The target was a FERM domain-containing protein from Digenea.

Target sequence: MNKKCIDVDVVLLDSTTRCFHLLPRSPGHELYTMVVEHLQLVEYDYFDLEYINKDGLHCWLDHSKAINKQINISKRFLYSFVVKFYTPHPNLLEDELTRYLFALQIKIDLRSGRLQCSESTAALLAAFIVQGKK

Starting minibinder: SIGEAFIRLADADVGDFVDDFEEFENEILKEIIKLREEGKEENKKELEELEEAYKRFSPIFEYLKQLMN

Predicted complex (target, then binder):
Amino acid sequence: MNKKCIDVDVVLLDSTTRCFHLLPRSPGHELYTMVVEHLQLVEYDYFDLEYINKDGLHCWLDHSKAINKQINISKRFLYSFVVKFYTPHPNLLEDELTRYLFALQIKIDLRSGRLQCSESTAALLAAFIVQGKK
Amino acid sequence: SIGEAFIRLADADVGDFVDDFEEFENEILKEIIKLREEGKEENKKELEELEEAYKRFSPIFEYLKQLMN
Repeated sequence: MNKKCIDVDVVLLDSTTRCFHLLPRSPGHELYTMVVEHLQLVEYDYFDLEYINKDGLHCWLDHSKAINKQINISKRFLYSFVVKFYTPHPNLLEDELTRYLFALQIKIDLRSGRLQCSESTAALLAAFIVQGKK
Repeated sequence: SIGEAFIRLADADVGDFVDDFEEFENEILKEIIKLREEGKEENKKELEELEEAYKRFSPIFEYLKQLMN
């Protein structure tokens, strides 16, 4: 096994986390490809990896840059595999897995809003709307 | 009720999610229609909030319908 590999965790849309092992100088695209292959996802162009930086901002994986040049690899690092582009014509998606993953993303976005504001009807609806603004 | 429908939606497995979303949207519509027919000024703010919510959720529901068809 490679003695200089780093561990990168990826949260998948089913809420599970999977660990991937990369060389530190691996381009970001290698991680993306590993996730796509793990999922056996054919229509992968709609999805990407994101992380939250130290300022709390969402940042996309840089596919061309080495992993060790875009994240702090001193500890385990966490990405999320998410929908980046919602096609305006979802009925034309060919693969049921793609449609399933789109539905999971929408559900996650709706649930996170609900969990923040479950105490009143107005707050419930407002939280739902805020999450749907994506 | 809207609240009951939302709880089912939030707890649904993926297989039930689209059907539960349809029920949630239908409960919102039903309440909008009810408040419009009552015509009470005291309900005007609640009606406006529900109409705005429906405007935001309707595209999501339409997207889900297309996604699953």

All structures and binding effects described here were computed, not measured.

## Mutant 1: I7Y+Y63A

With I7Y+Y63A, predicted affinity fell far below that of the starting design, our first reference. Binder Ile7 had made no stable contact, but Tyr63, on helix 3, had rested against target Tyr86, Thr87, Pro90 and Phe102 and hydrogen-bonded to the Thr87 backbone. The mutant could not be placed reliably. Losing that ring was a plausible cause, although neither replacement was tested alone.

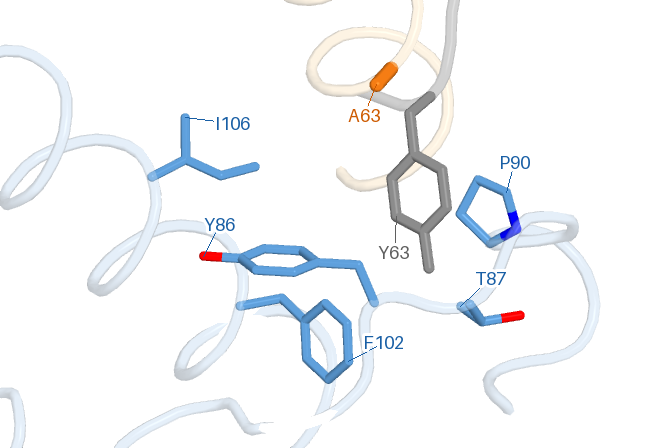
Y63A is shown near target Tyr86, Thr87, Pro90 and Phe102, with the old side chain gray, the new one orange and target residues blue. Dashes in these pictures mark polar contacts in a single prediction; the discussion ignores those that don't recur across predictions.

## Mutant 2: L67Q

The L67Q mutant was expected to bind far more weakly than the reference. Binder Leu67, near the end of helix 3, had nestled among target Pro90, Arg99, Phe102 and Ala103, and with glutamine no dependable binding arrangement emerged. A polar amide presumably suited this largely nonpolar patch poorly.

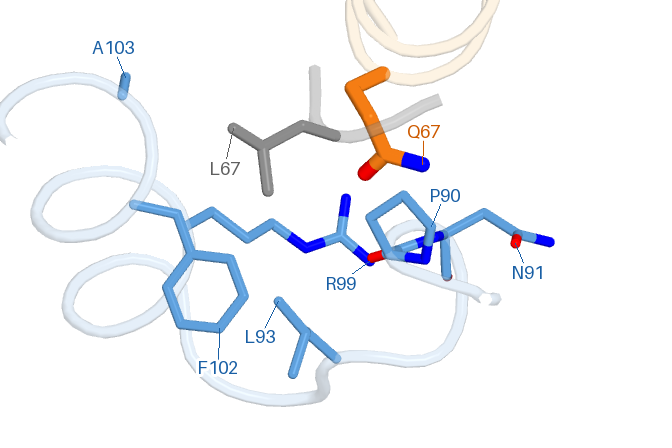
L67Q is overlaid on the earlier pose, near target Pro90, Arg99, Phe102 and Ala103.

## Mutant 3: A10I+D13P

As modelled, the A10I+D13P mutant engaged the target more strongly than the reference did. On binder helix 1, Ile10 kept alanine's backbone hydrogen bond to target Arg111 and added packing against that residue. In the binder's loop, Pro13 only grazed target Lys107, as aspartate had. The extra packing or a stiffer loop might have helped, but their effects were not separated. Both replacements entered the reference.

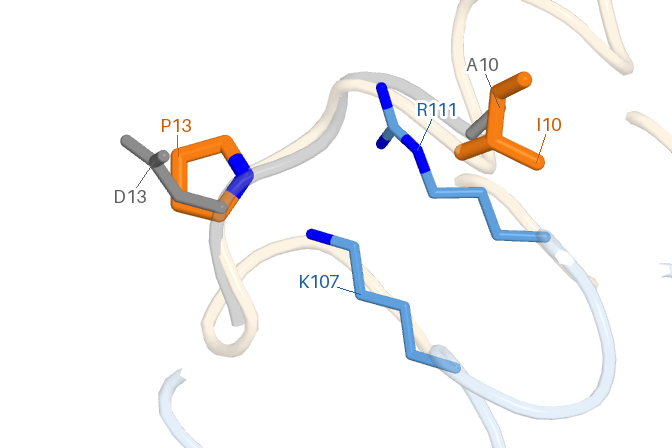
A10I+D13P is shown beside target Lys107 and Arg111, with the old binder overlaid on the new pose.

## Mutant 4: L9R

If given L9R, the binder was predicted to hold the target less strongly. Its Leu9, on helix 1, had leaned against target Leu110, whereas arginine found no lasting partner. The binder shifted, and its Ile10 reached target Leu110 but lost the hydrogen bond to Arg111. A long, charged side chain seemed a poor match for the target's leucine.

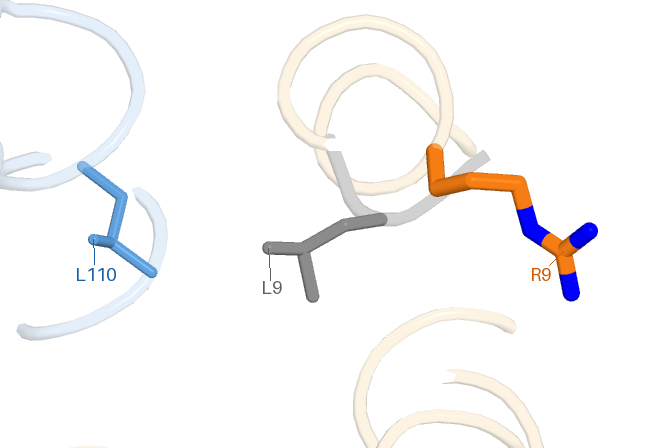
L9R is shown beside target Leu110.

## Mutant 5: L9F

For L9F, computed affinity diminished versus the reference. Phenylalanine also failed to keep the contact with target Leu110. Binder Ile10 picked that residue up, but binder Phe17, Phe21 and Arg56 lost their respective contacts with target Ile106, Leu110 and Gln116. Being hydrophobic was apparently not enough at position 9, where shape seemed to matter too.

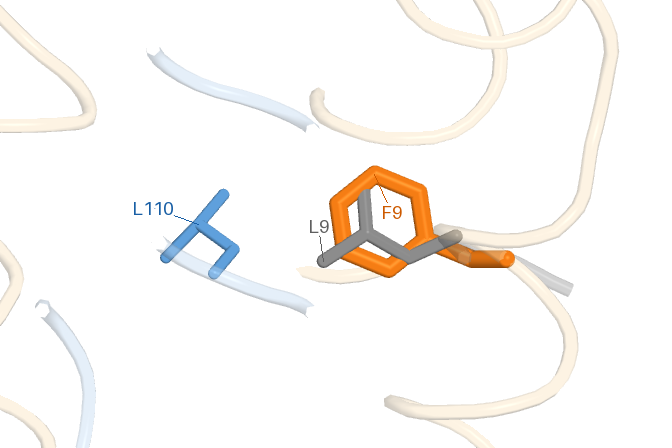
L9F is shown beside target Leu110.

## Mutant 6: F6V

The F6V mutant was expected to show weaker binding than the reference. Binder Phe6, on helix 1, had only brushed target Leu110 and Gln116, and valine just reached target Leu115. Such faint contacts explained little, though the smaller side chain offered less nonpolar surface to bury.

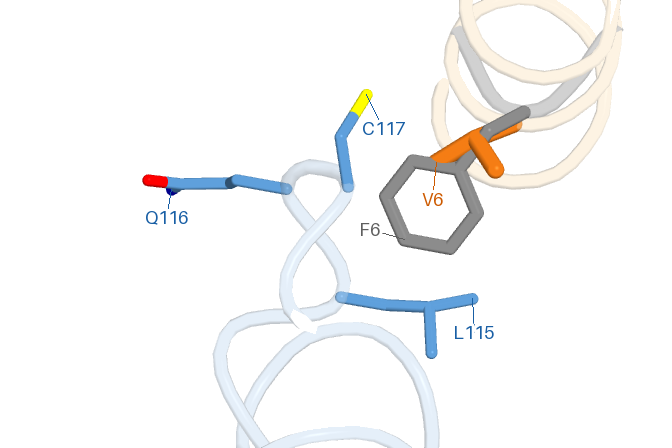
F6V is shown near target Leu115, Gln116 and Cys117, with the old binder overlaid on the new pose.

## Mutant 7: L64W

In the prediction, the L64W mutant engaged the target less strongly than the reference did. On binder helix 3, tryptophan kept leucine's contact with target Ile106 and added Ala103, but binder Phe17 lost its own hold on target Ile106. The bulky ring may have gained its contact by crowding a neighbour.

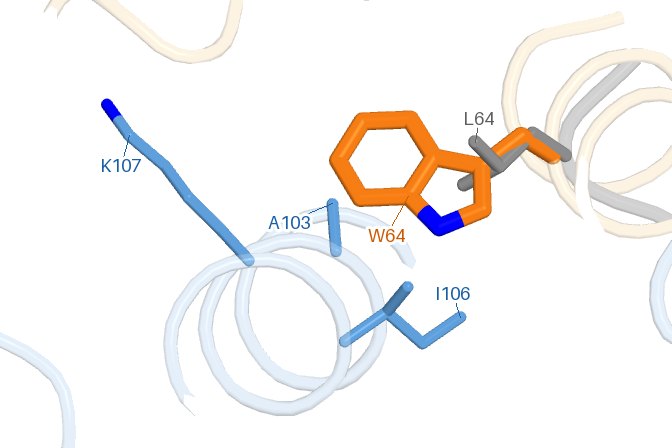
L64W is shown near target Ala103, Ile106 and Lys107, with the old binder overlaid on the new pose.

## Mutant 8: F21V+F57L

If given F21V+F57L, the binder was predicted to bind about as strongly as before. Its Phe21, on helix 2, and Phe57, on helix 3, had both pressed against target Leu110. Valine let go and leucine scarcely reached it. Binder Leu9 and Phe17 also lost that contact, and Phe17 lost target Ile106 as well. The contacts did not explain why so much loss cost so little, and the reference was kept.

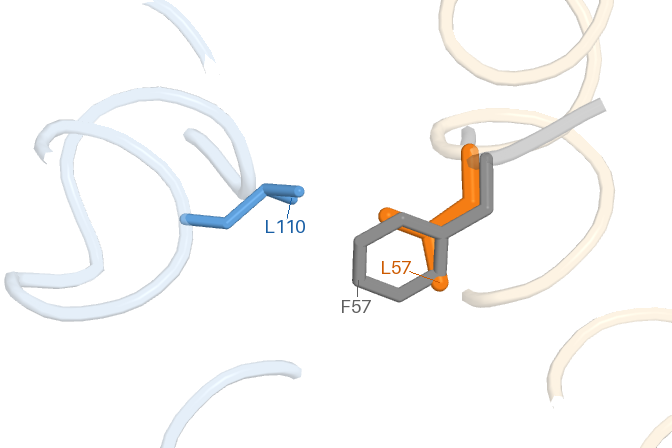
F57L is shown beside target Leu110, with the old binder overlaid on the new pose.

## Mutant 9: P13Y

With P13Y, predicted affinity dropped sharply from the reference. Binder Pro13 had made only glancing contact with target Lys107, yet the tyrosine mutant had no trustworthy placement. Since both aspartate and proline had allowed a defined complex, the loop may have had trouble accommodating a large aromatic residue.

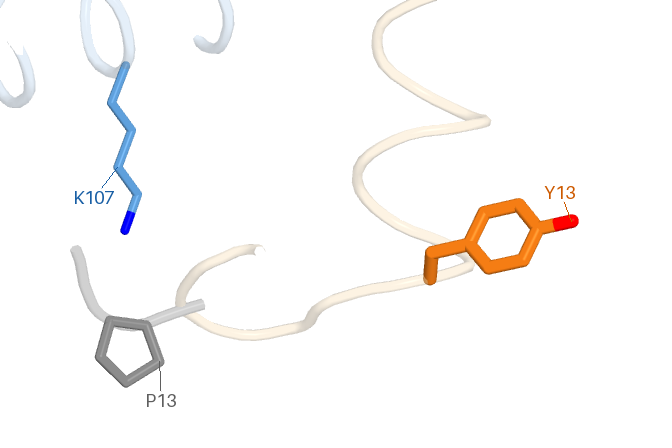
P13Y is overlaid on the earlier pose, beside target Lys107.

## Mutant 10: L64H

The L64H mutant was expected to show much weaker binding than the reference. Histidine gave up leucine's contact with target Ile106 and only skimmed Ala103. The binder moved, so that its Val14 left target Tyr100 and its Phe17 left target Ile106 and Lys107, although its Phe21 reached Ile106. Together with the tryptophan result, this suggested that position 64 suited an aliphatic side chain better than a ring, especially a polar one.

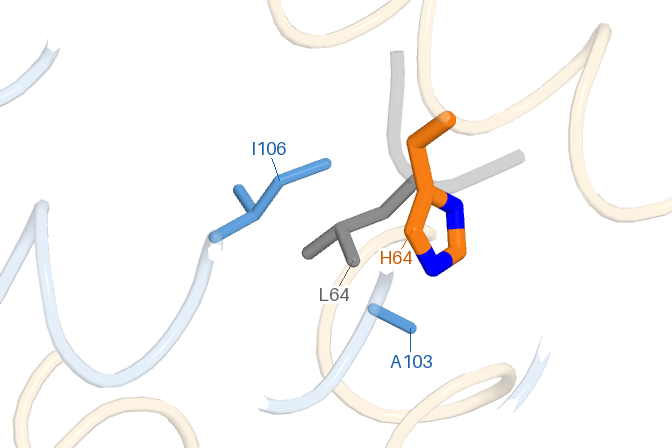
L64H is shown near target Ala103 and Ile106.

## Mutant 11: I10P

As modelled, the I10P mutant engaged the target far less strongly than the reference did. Both the packing and the backbone hydrogen bond with target Arg111 disappeared. The pose changed, separating binder Leu9, Phe17 and Phe57 from target Leu110, Ile106 and Gln116, respectively. Proline lacks an amide hydrogen and restricts the backbone, so it probably distorted this part of helix 1.

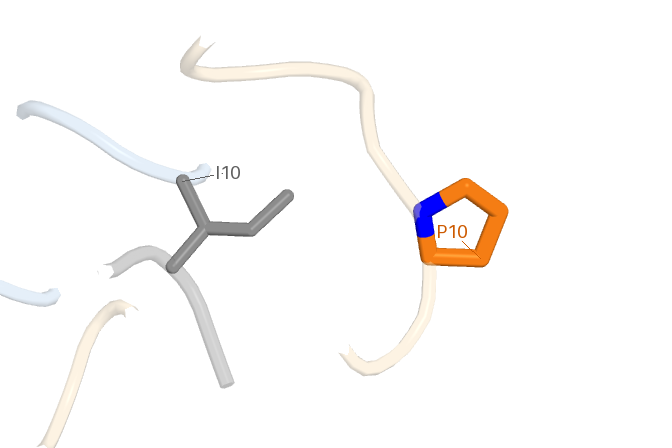
I10P is shown with the old binder overlaid on the new pose and no target residue near enough to draw.

## Mutant 12: F6D+D11P

If given F6D+D11P, the binder was predicted to bind far less strongly. Its Asp6 made no consistent contact, while position 11 traded a salt bridge with target Arg111 for contact with target Tyr100. In the shifted pose, binder Leu9 lost target Leu110 and binder Ile10 lost both links to target Arg111. Binder Glu4 formed a salt bridge with target Arg18 and binder Ile60 met target Leu110, evidently without compensating. Either the new charge or the proline could have unsettled helix 1.

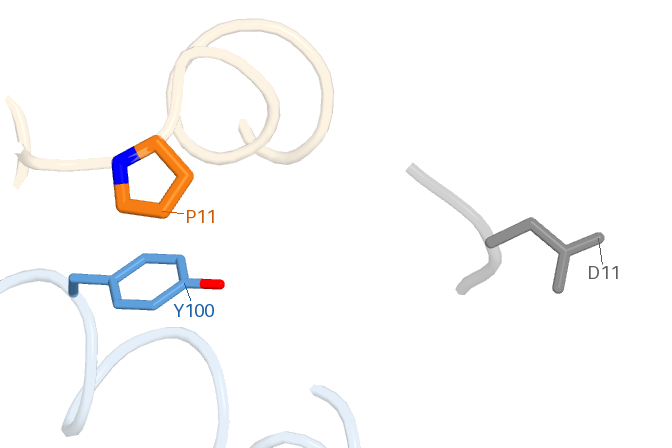
D11P is shown beside target Tyr100, with the old binder overlaid on the new pose.

## Mutant 13: F6N

For F6N, computed affinity was greatly diminished versus the reference. Asparagine lightly touched target Ile129 instead of Leu110 and Gln116, and the binder settled differently. Its Phe24 reached target Phe128 and its Phe57 moved from target Gln116 to Thr121, while its Leu9 and Phe17 lost target Leu110 and Ile106, respectively. Valine had cost less, suggesting that both size and nonpolar character mattered at position 6.

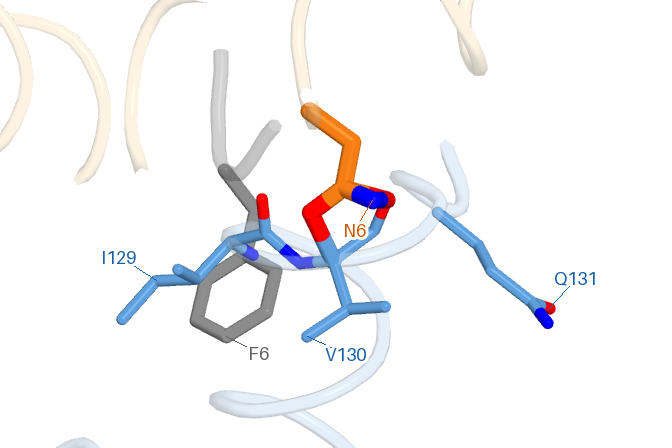
F6N is shown near target Ile129, Val130 and Gln131, with the old binder overlaid on the new pose.

## Mutant 14: R56I

The R56I mutant was expected to show stronger binding than the reference. Binder Arg56, on helix 3, had lain against target Gln116 and hydrogen-bonded to its backbone, whereas isoleucine fitted against target Cys117 and Thr121. Binder Ile10 gained a backbone hydrogen bond to target Lys107, and binder Phe57 lost target Gln116. Compact nonpolar packing seemed worth more here than a flexible arginine's hydrogen bond. R56I was carried forward in the new reference.

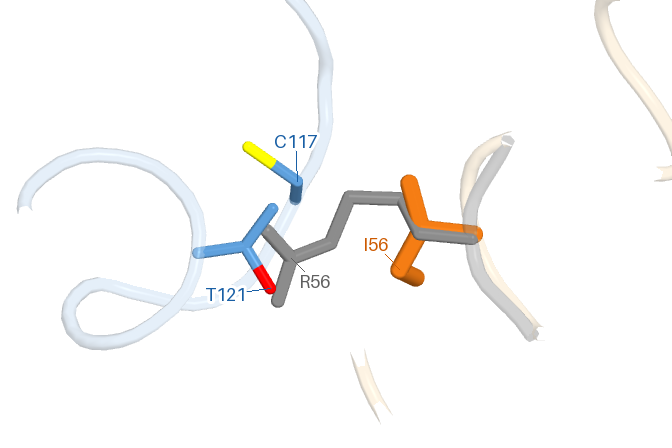
R56I is shown near target Cys117 and Thr121, with the old binder overlaid on the new pose.

## Mutant 15: D11N

In the prediction, the D11N mutant engaged the target about as strongly as the reference did. In this comparison, both aspartate and asparagine at binder position 11 made only marginal contact with target Lys107 and Arg111. The salt bridge seen earlier was therefore probably intermittent or of little value. The reference kept aspartate.

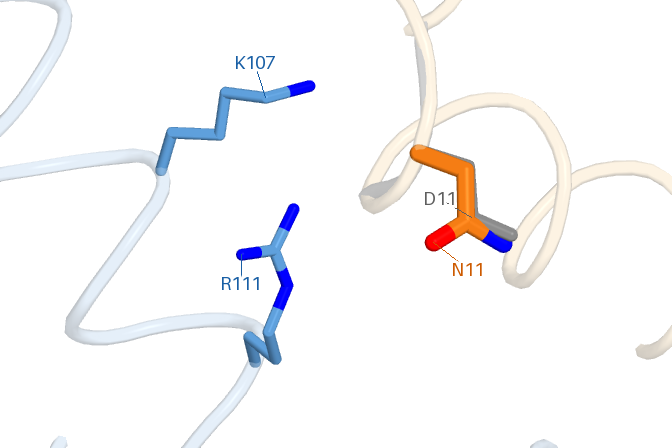
D11N is shown near target Lys107 and Arg111.

## Mutant 16: F17M

If given F17M, the binder was predicted to hold the target more strongly. Its Phe17, on helix 2, had contacted target Ile106, Lys107 and Leu110, while methionine lay against Ala103 and Lys107. Binder Phe6 gained packing with target Leu110, and binder Val14 with target Ala103. In exchange, binder Phe21 left target Leu110, and binder Leu9 and Ile10 lost backbone hydrogen bonds to target Lys107. The slimmer, flexible side chain may have let its neighbours seat better. This mutant became the reference.

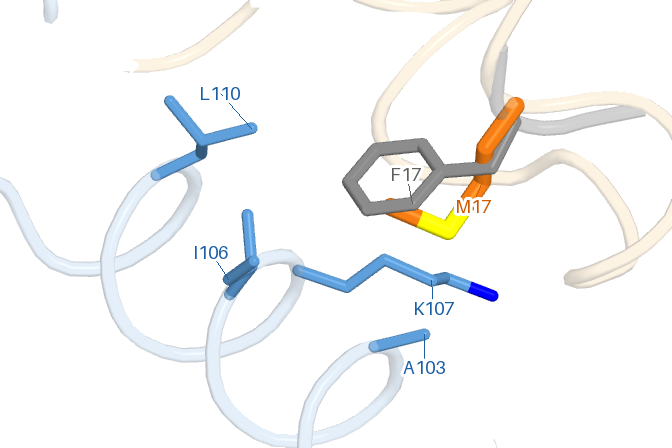
F17M is shown near target Ala103, Ile106, Lys107 and Leu110.

## Mutant 17: L9I

With L9I, predicted affinity stayed about level with the reference. Where leucine had sat against target Leu110, isoleucine only brushed it and Lys107. Binder Phe6 and Ile7 also lost their respective contacts with target Phe128 and Gly132. The contacts did not account for this tolerance, but isoleucine, unlike arginine or phenylalanine, preserved leucine's size and aliphatic character. The reference kept leucine.

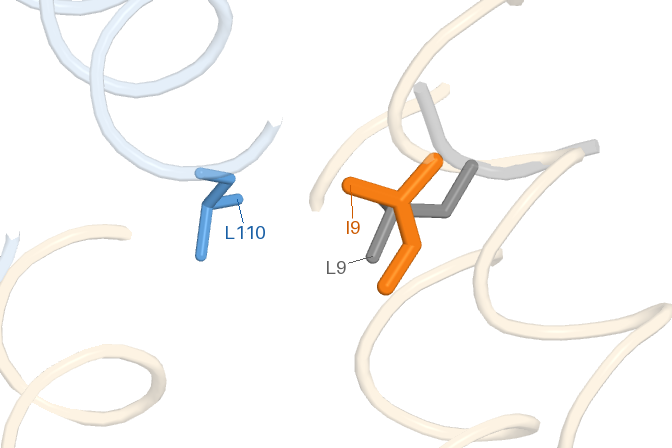
L9I is shown beside target Leu110.

## The resulting design

The best design carried A10I+D13P+F17M+R56I and was predicted to bind far more strongly than the start, with a confidently modelled interface.

Final sequence: SIGEAFIRLIDAPVGDMVDDFEEFENEILKEIIKLREEGKEENKKELEELEEAYKIFSPIFEYLKQLMN

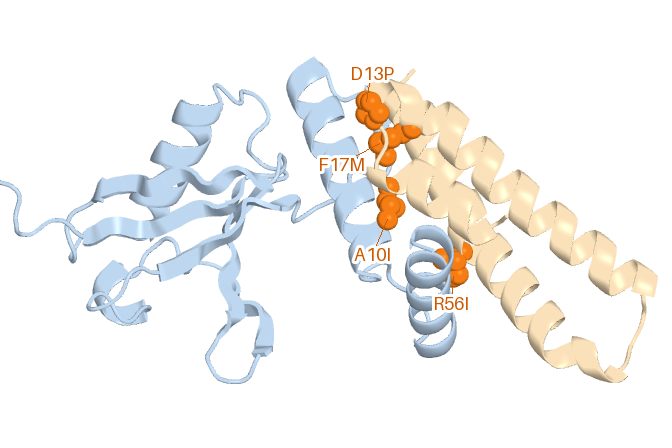
The final complex is shown with the target pale blue, the binder pale orange and the side chains that differ from the start as orange spheres.

The predictions favored a largely nonpolar binding face. On binder helix 3, they favored Tyr63 and Leu67 around target Pro90, leucine at 64, and isoleucine at 56 against target Cys117 and Thr121. On helix 2, they preferred methionine to phenylalanine at 17, where it shared target Ala103 with binder Val14.

On helix 1, they favored a large nonpolar residue at 6, where phenylalanine ended up against target Leu110, Leu125, Phe128 and Ile129, and either leucine or isoleucine at 9. Binder Ile10, against target Arg111, and the loop's Pro13 were favored as a pair. The charge at 11 and the rings at 21 and 57 appeared dispensable.

The predictions disfavored polar side chains at binder positions 6, 64 and 67, valine at 6, arginine at 9, bulky rings at 9, 13 and 64, and proline at 10, inside the helix.